The target was a bacterial DUF1737 domain-containing protein.

Target sequence: MSTRVSFATIQTTLPGGDEDHYRLSQKVAERDQQLHDYGRHGYRLANTVTVAGTEFVTVIDTLTKEDD

Starting antibody Fv, with VH and VL each numbered sequentially: VH: EVQLLESGGGLVQPGGSLRLTCATSGFISSGDTLSWVRQAPGKGLEWVSSYLVNGGFTYYADSVKGRFTISRDNSKSTLSLHMNSLRAEDSALYFCAKSEKDPLGDLLTSSWGQGTLVTVSS VL: DIQMTQSPSTLSASVGDRVTITCRASQSKYITVAWYQQKPGKAPKLLIYTINKLYSGVPSRFSGSGSGTEFTLTISSLQPDDFATYYCQHRFNAIYTFGQGTKVEIK

All structures and binding effects described here were inferred by computation, and none was observed experimentally.

## Candidate 1: VH 104 and VL 93

When VH L104→V and VL N93→F were made together, predicted binding rose. In CDR-H3, V104 kept leucine's packing on target strand residue F56 and added a backbone hydrogen bond to target K27. In CDR-L3, F93 lost asparagine's side-chain hydrogen bonds to target E30 and Q34 but lay against both, while VL R91 lost its salt bridge to E30. Broader packing may have outweighed the polar losses, although neither change was isolated. Both were carried forward as the parent sequence.

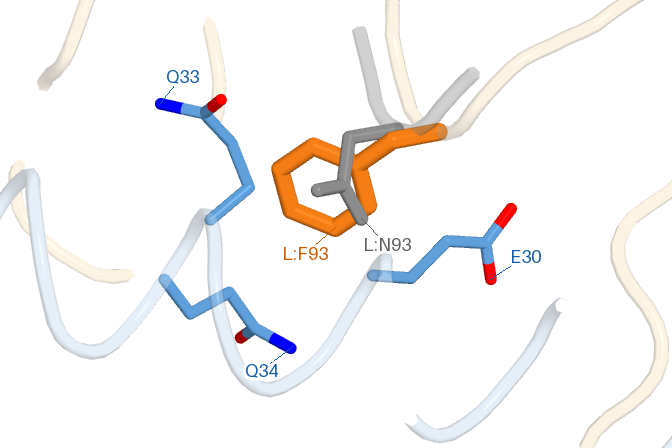
VL N93→F beside target E30, Q33 and Q34, with the old side chain gray, the new one orange and target residues blue. Each close-up shows one of several predicted models, with close polar atoms joined by dashes; a bond that most other predictions lack is treated as absent in the text.

## Candidate 2: VH 57

The VH F57→M substitution reduced predicted affinity. This CDR-H2 position rested on target helix residues D37, Y38 and H41 both before and after the change. A flexible methionine probably covered them less well than a flat, rigid ring, and F57 was retained.

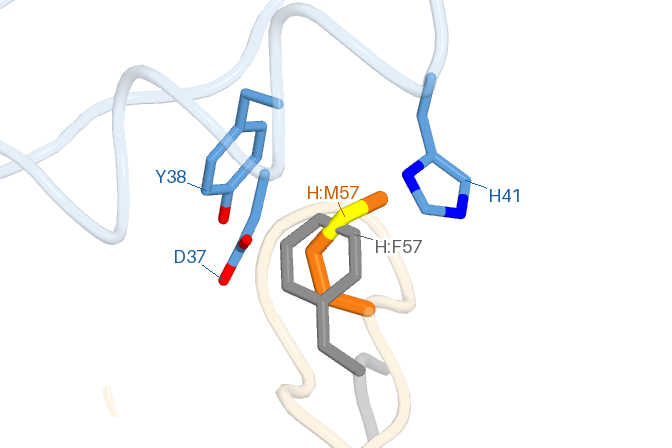
VH F57→M beside target D37, Y38 and H41.

## Candidate 3: VH 105 and VL 30

Introduced together, VH G105→N and VL Y30→Q impaired modelled binding and were discarded. Where glycine had only grazed the target, N105 hydrogen-bonded to target Q11, T13 and K27, but VH K101 lost its own bond to the Q11 backbone. In CDR-L1, Y30 had covered target S25, Q26 and A29, whereas Q30 packed on A29 alone. The new bonds seemingly failed to offset the losses.

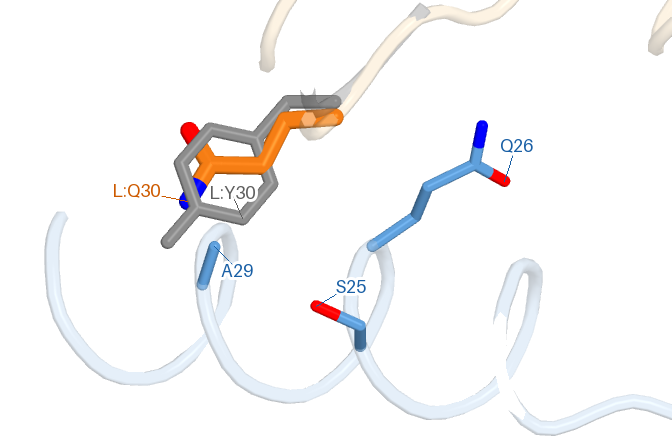
VL Y30→Q beside target S25, Q26 and A29.

## Candidate 4: VH 53 and VL 30

The variant carrying VH V53→L and VL Y30→Q had a predicted affinity similar to that of the parent sequence, which was kept. VH 53 made no lasting target contact in either form, and Q30 merely brushed target S25, Q26 and A29. The tyrosine's packing therefore appeared dispensable, which pointed tentatively to VH G105→N as the liability in candidate 3.

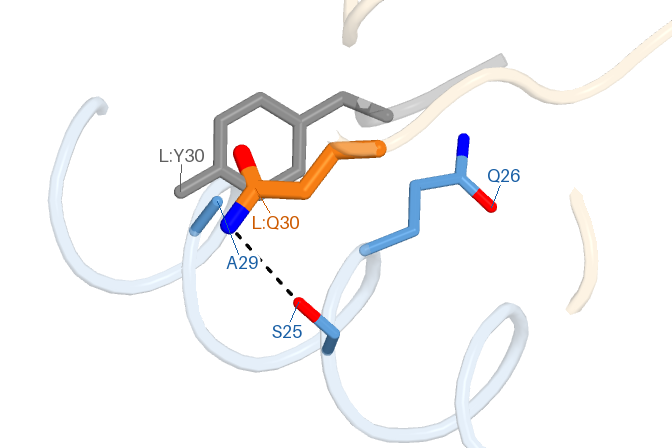
VL Y30→Q in this candidate, with target S25, Q26 and A29.

## Candidate 5: VH 57, 59, 106 and VL 51

The combination of VH F57→Y, Y59→D and D106→L with VL I51→L was a large setback for predicted binding and was dropped. No reliable binding mode emerged, so only the former contacts could be read. VH Y59 had hydrogen-bonded to target D37, which an aspartate might repel, and VH D106 had formed salt bridges with target R23 and K27, which leucine cannot make. VH F57 had packed on the helix, while VL I51 had scarcely reached target Y22.

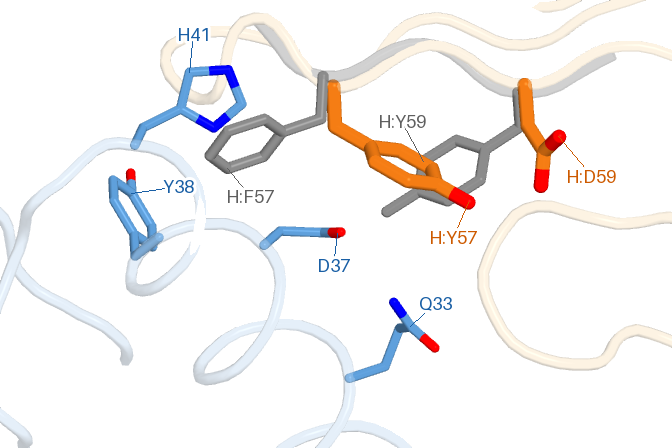
VH F57→Y and Y59→D laid onto the parent's pose, with target Q33, D37, Y38 and H41.

## Candidate 6: VL 32

VL T32→R weakened predicted affinity and was not kept. The CDR-L1 threonine had packed on target Q26; arginine instead formed a salt bridge with target E30, and VL Y30 also lost its packing on Q26. A compact residue may suit this site better than a long one, even one of complementary charge.

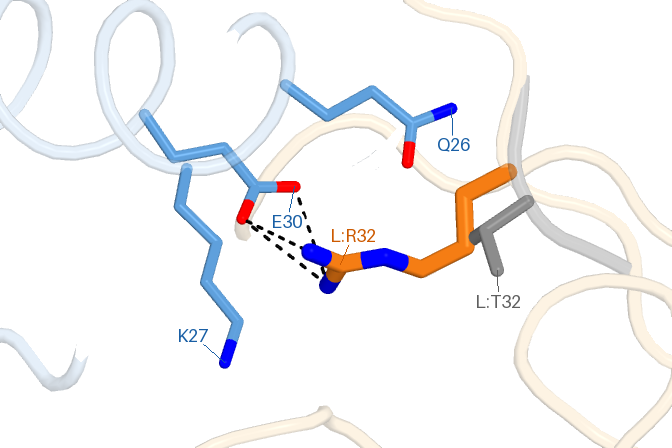
VL T32→R beside target Q26, K27 and E30.

## Candidate 7: VH 57 and VL 28, 31, 32

When VH F57→W was combined with VL S28→D, I31→L and T32→Y, computed binding fell and the parent sequence stood. W57 covered the same target residues as phenylalanine, and D28 lost serine's marginal contact with target Y22. L31 added a backbone hydrogen bond to target Q26, and Y32 extended from Q26 to hydrogen-bond with target E30, while VL F93 lost its backbone bond to E30. Bulkier side chains may have disturbed the fit, but no single change could be blamed.

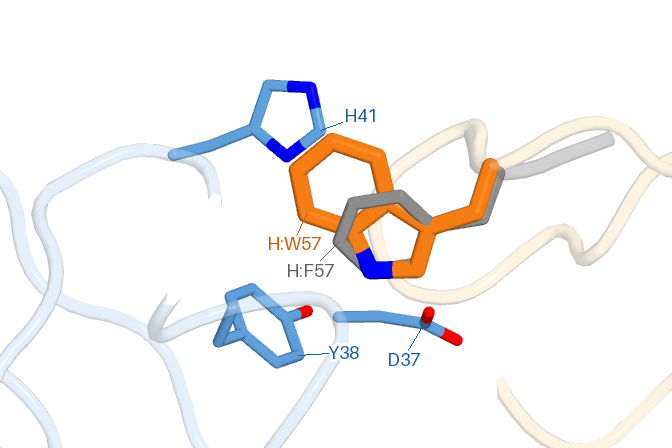
VH F57→W beside target D37, Y38 and H41.

## Candidate 8: VH 106, 107 and VL 31, 92

The substitutions VH D106→E and L107→F with VL I31→V and F92→Y sharply reduced predicted affinity and were rejected. E106 paired with target R23 but no longer with K27, and Y92 loosened from target A29 and E30, on which phenylalanine had packed. F107 remained peripheral, and V31 gained a backbone bond to target Q26. VH V104 and VL F93 lost their backbone bonds as well, suggesting that both CDR3 loops were less well seated.

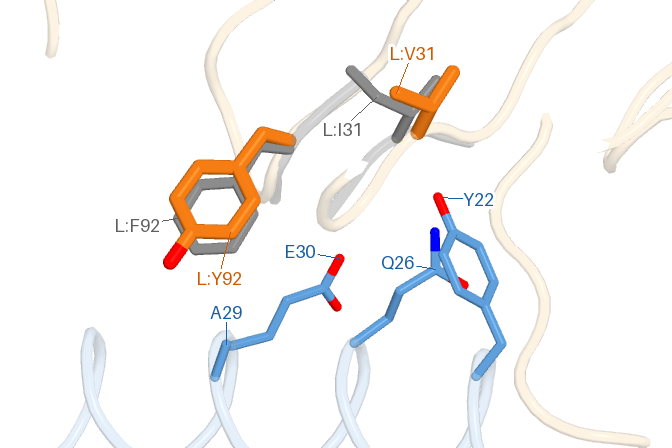
VL F92→Y and I31→V beside target Y22, Q26, A29 and E30.

## Candidate 9: VH 57

Introduced alone, VH F57→Y severely impaired predicted binding and was set aside. The ring still met target D37, Y38 and H41, and the only loss was the backbone bond from VL F93 to target E30. These contacts did not explain so large a drop, though the added hydroxyl may have been hard to accommodate.

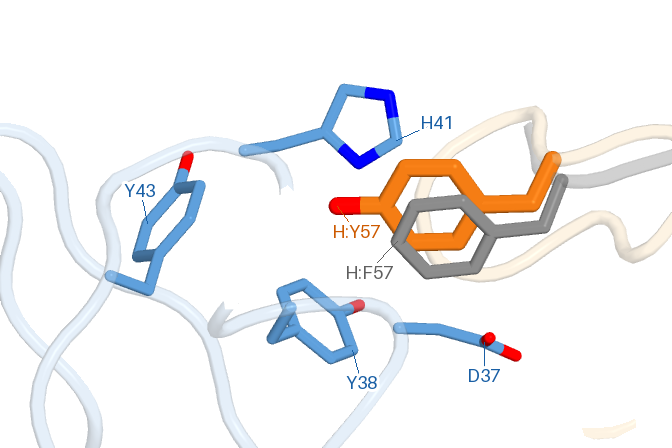
VH F57→Y beside target D37, Y38, H41 and Y43.

## Candidate 10: VH 54

The VH N54→V variant had lower predicted affinity than the parent sequence, so asparagine stayed. From CDR-H2, it had hydrogen-bonded to the backbone of target T9 and to target Y38, linking a strand and a helix. Valine could only pack against Y38, which suggested that the site needed a polar side chain.

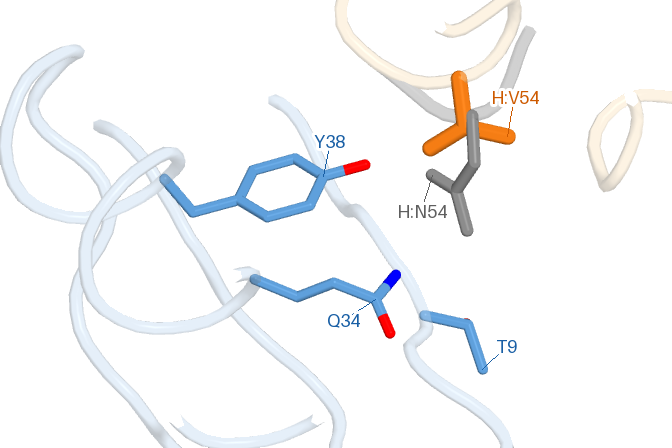
VH N54→V beside target T9, Q34 and Y38.

## Candidate 11: VL 31

VL I31→T was judged roughly neutral for modelled binding and was not adopted. Both residues hydrogen-bonded to target Y22 through their backbone, which plausibly explained why the side chain mattered little.

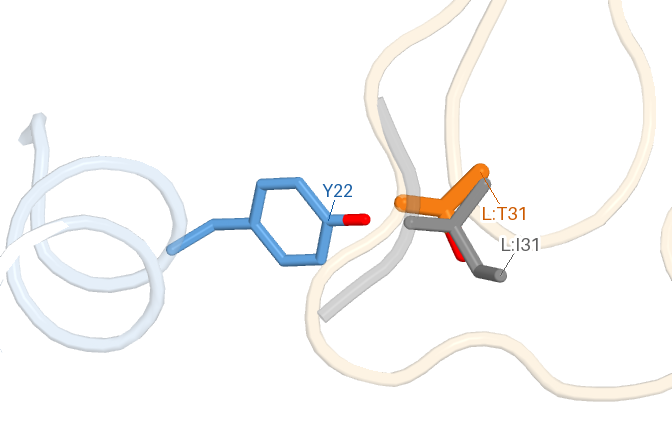
VL I31→T beside target Y22.

## Candidate 12: VH 53 and VL 30, 31, 96

VH V53→L with VL Y30→Q, I31→T and Y96→F improved predicted affinity, and all four entered the parent sequence. None of the new residues held a stable target contact: VL 30 lost its helix packing and VL 31 its bond to target Y22, although VL F92 gained packing on target Q33. The contacts thus offered little explanation. Y96→F, in CDR-L3, was the only previously untried change, but its effect could not be separated from that of the combination.

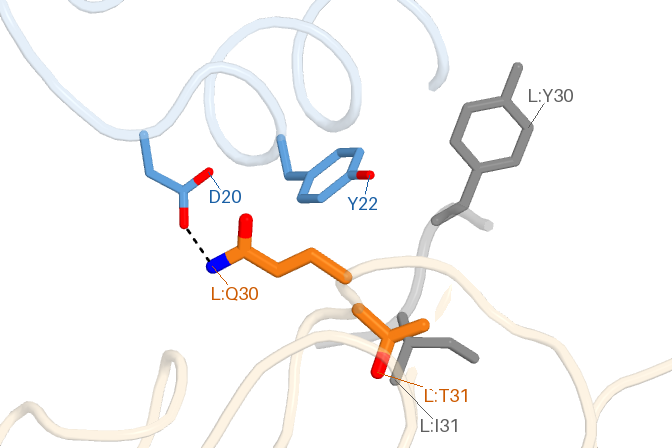
VL Y30→Q and I31→T near target D20 and Y22, with the old binder laid onto the new pose.

## Candidate 13: VL 93

When VL F93→Y was made, predicted binding went up, and the change was carried forward. The ring remained against target Q33 and Q34, packing on target E30 gave way to a backbone hydrogen bond, and the new hydroxyl reached target D37. VH Y59 also gained a bond to Q33 and VL R91 paired with E30, while VH K101 lost its bond to target Q11. Tyrosine probably suited this polar helix face because it offered both a ring and a hydrogen-bond donor.

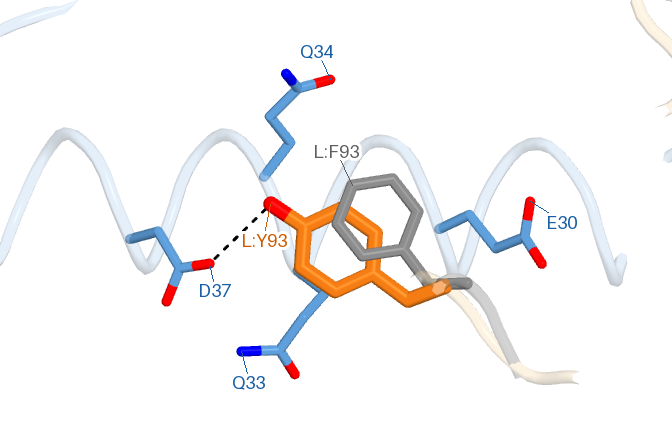
VL F93→Y beside target E30, Q33, Q34 and D37.

## Candidate 14: VH 57

The VH F57→L substitution greatly reduced predicted affinity and was discarded. Leucine still touched target D37, Y38 and H41, but neighbouring contacts shifted: VH N54 exchanged its side-chain bond and packing with Y38 for a backbone bond, and VH G55 lost its bond to Y38. Taken with the methionine and tyrosine results, this suggested that the site required phenylalanine's particular shape as well as its nonpolar character.

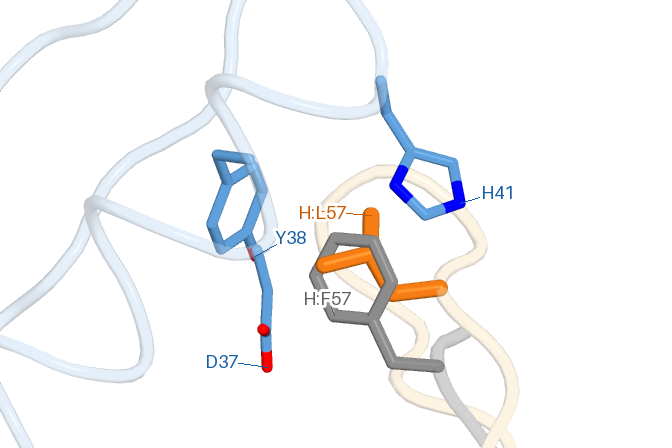
VH F57→L beside target D37, Y38 and H41.

## Candidate 15: VH 57, 59, 106 and VL 31

Introduced together, VH F57→D, Y59→R and D106→N with VL T31→A strongly impaired predicted binding and were not retained. The complex could not be modelled with confidence. The changes removed the VH F57 ring, the hydrogen bonds from VH Y59 to target Q33 and D37, and the charge pairing VH D106 with target R23 and K27. They also trimmed VL T31, which by then packed on target Y22 and R23. Any of these losses might have contributed.

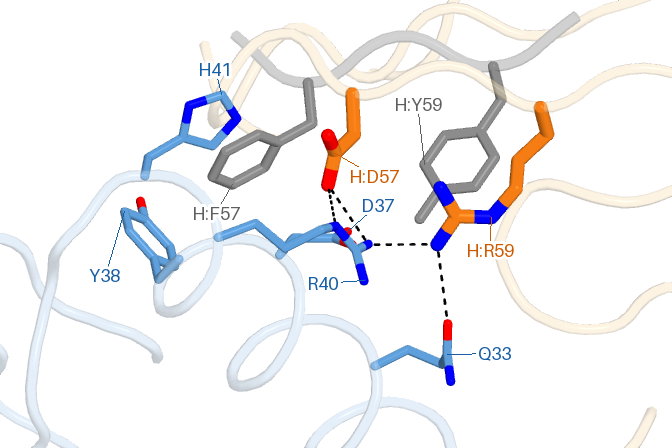
VH F57→D and Y59→R with target Q33, D37, Y38, R40 and H41.

## Candidate 16: VH 105 and VL 93

The variant with VH G105→S and VL Y93→N had far lower predicted affinity and was rejected. N93 restored its original hydrogen bonds to target E30 and Q34 but gave up tyrosine's contacts with target Q33 and D37. Unlike the nearly detached glycine, S105 made a backbone bond to target R23, yet VH V104 lost its bond to target K27 and VH D106 came close to the like-charged target E30. Loss of the ring, distortion of CDR-H3, or both may have been responsible.

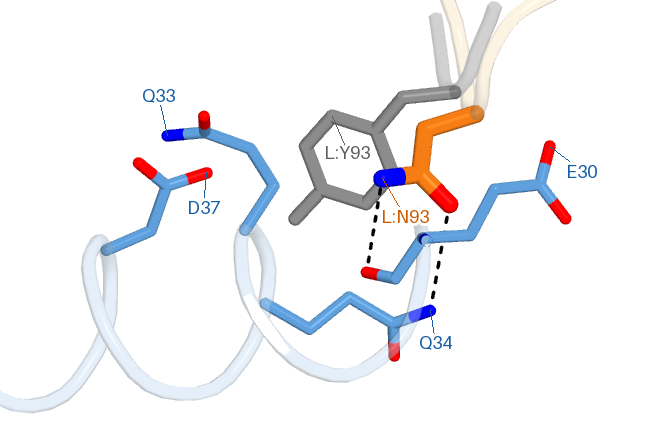
VL Y93→N beside target E30, Q33, Q34 and D37.

## What the predictions favored

Candidate 13 was the best overall, with predicted binding far above that of the starting design and a confidently modelled interface. It carried VH V53→L and L104→V, and VL Y30→Q, I31→T, N93→Y and Y96→F.

Final sequence: VH: EVQLLESGGGLVQPGGSLRLTCATSGFISSGDTLSWVRQAPGKGLEWVSSYLLNGGFTYYADSVKGRFTISRDNSKSTLSLHMNSLRAEDSALYFCAKSEKDPVGDLLTSSWGQGTLVTVSS VL: DIQMTQSPSTLSASVGDRVTITCRASQSKQTTVAWYQQKPGKAPKLLIYTINKLYSGVPSRFSGSGSGTEFTLTISSLQPDDFATYYCQHRFYAIFTFGQGTKVEIK

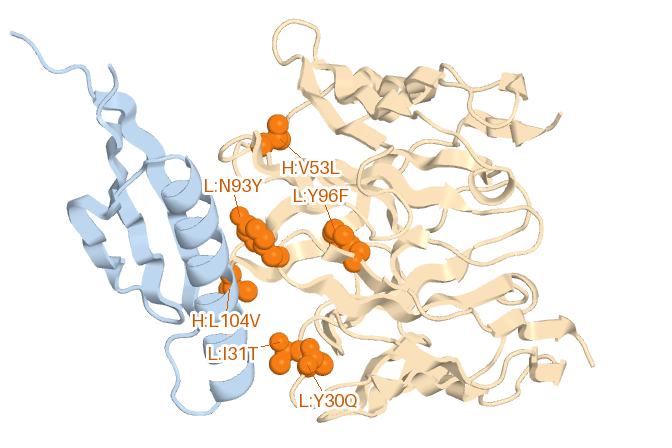
The final complex, with the target pale blue, the binder pale orange and side chains that differ from the start as orange spheres.

The predictions favored a binder that laid aromatic rings along the target's helical surface and anchored them with polar contacts. The clearest preferences were phenylalanine at VH 57, against target D37, Y38 and H41; tyrosine at VL 93, spanning target E30 to D37; and asparagine at VH 54, bonding to target T9 and Y38. Evidence from combined changes also supported tyrosine at VH 59 for target Q33 and D37, aspartate at VH 106 for target R23 and K27, and phenylalanine at VL 92 over target A29, E30 and Q33. VH V104 on target F56 and VL R91 paired with target E30 added to the modelled interface, while VL 30 and 31 tolerated some variation.

The predictions disfavored every replacement tried for VH F57, valine at VH 54, large side chains at VL 32 and, less certainly, replacing the glycine at VH 105. An added hydrogen bond or salt bridge was often not enough to improve predicted binding when it came at the expense of existing contacts.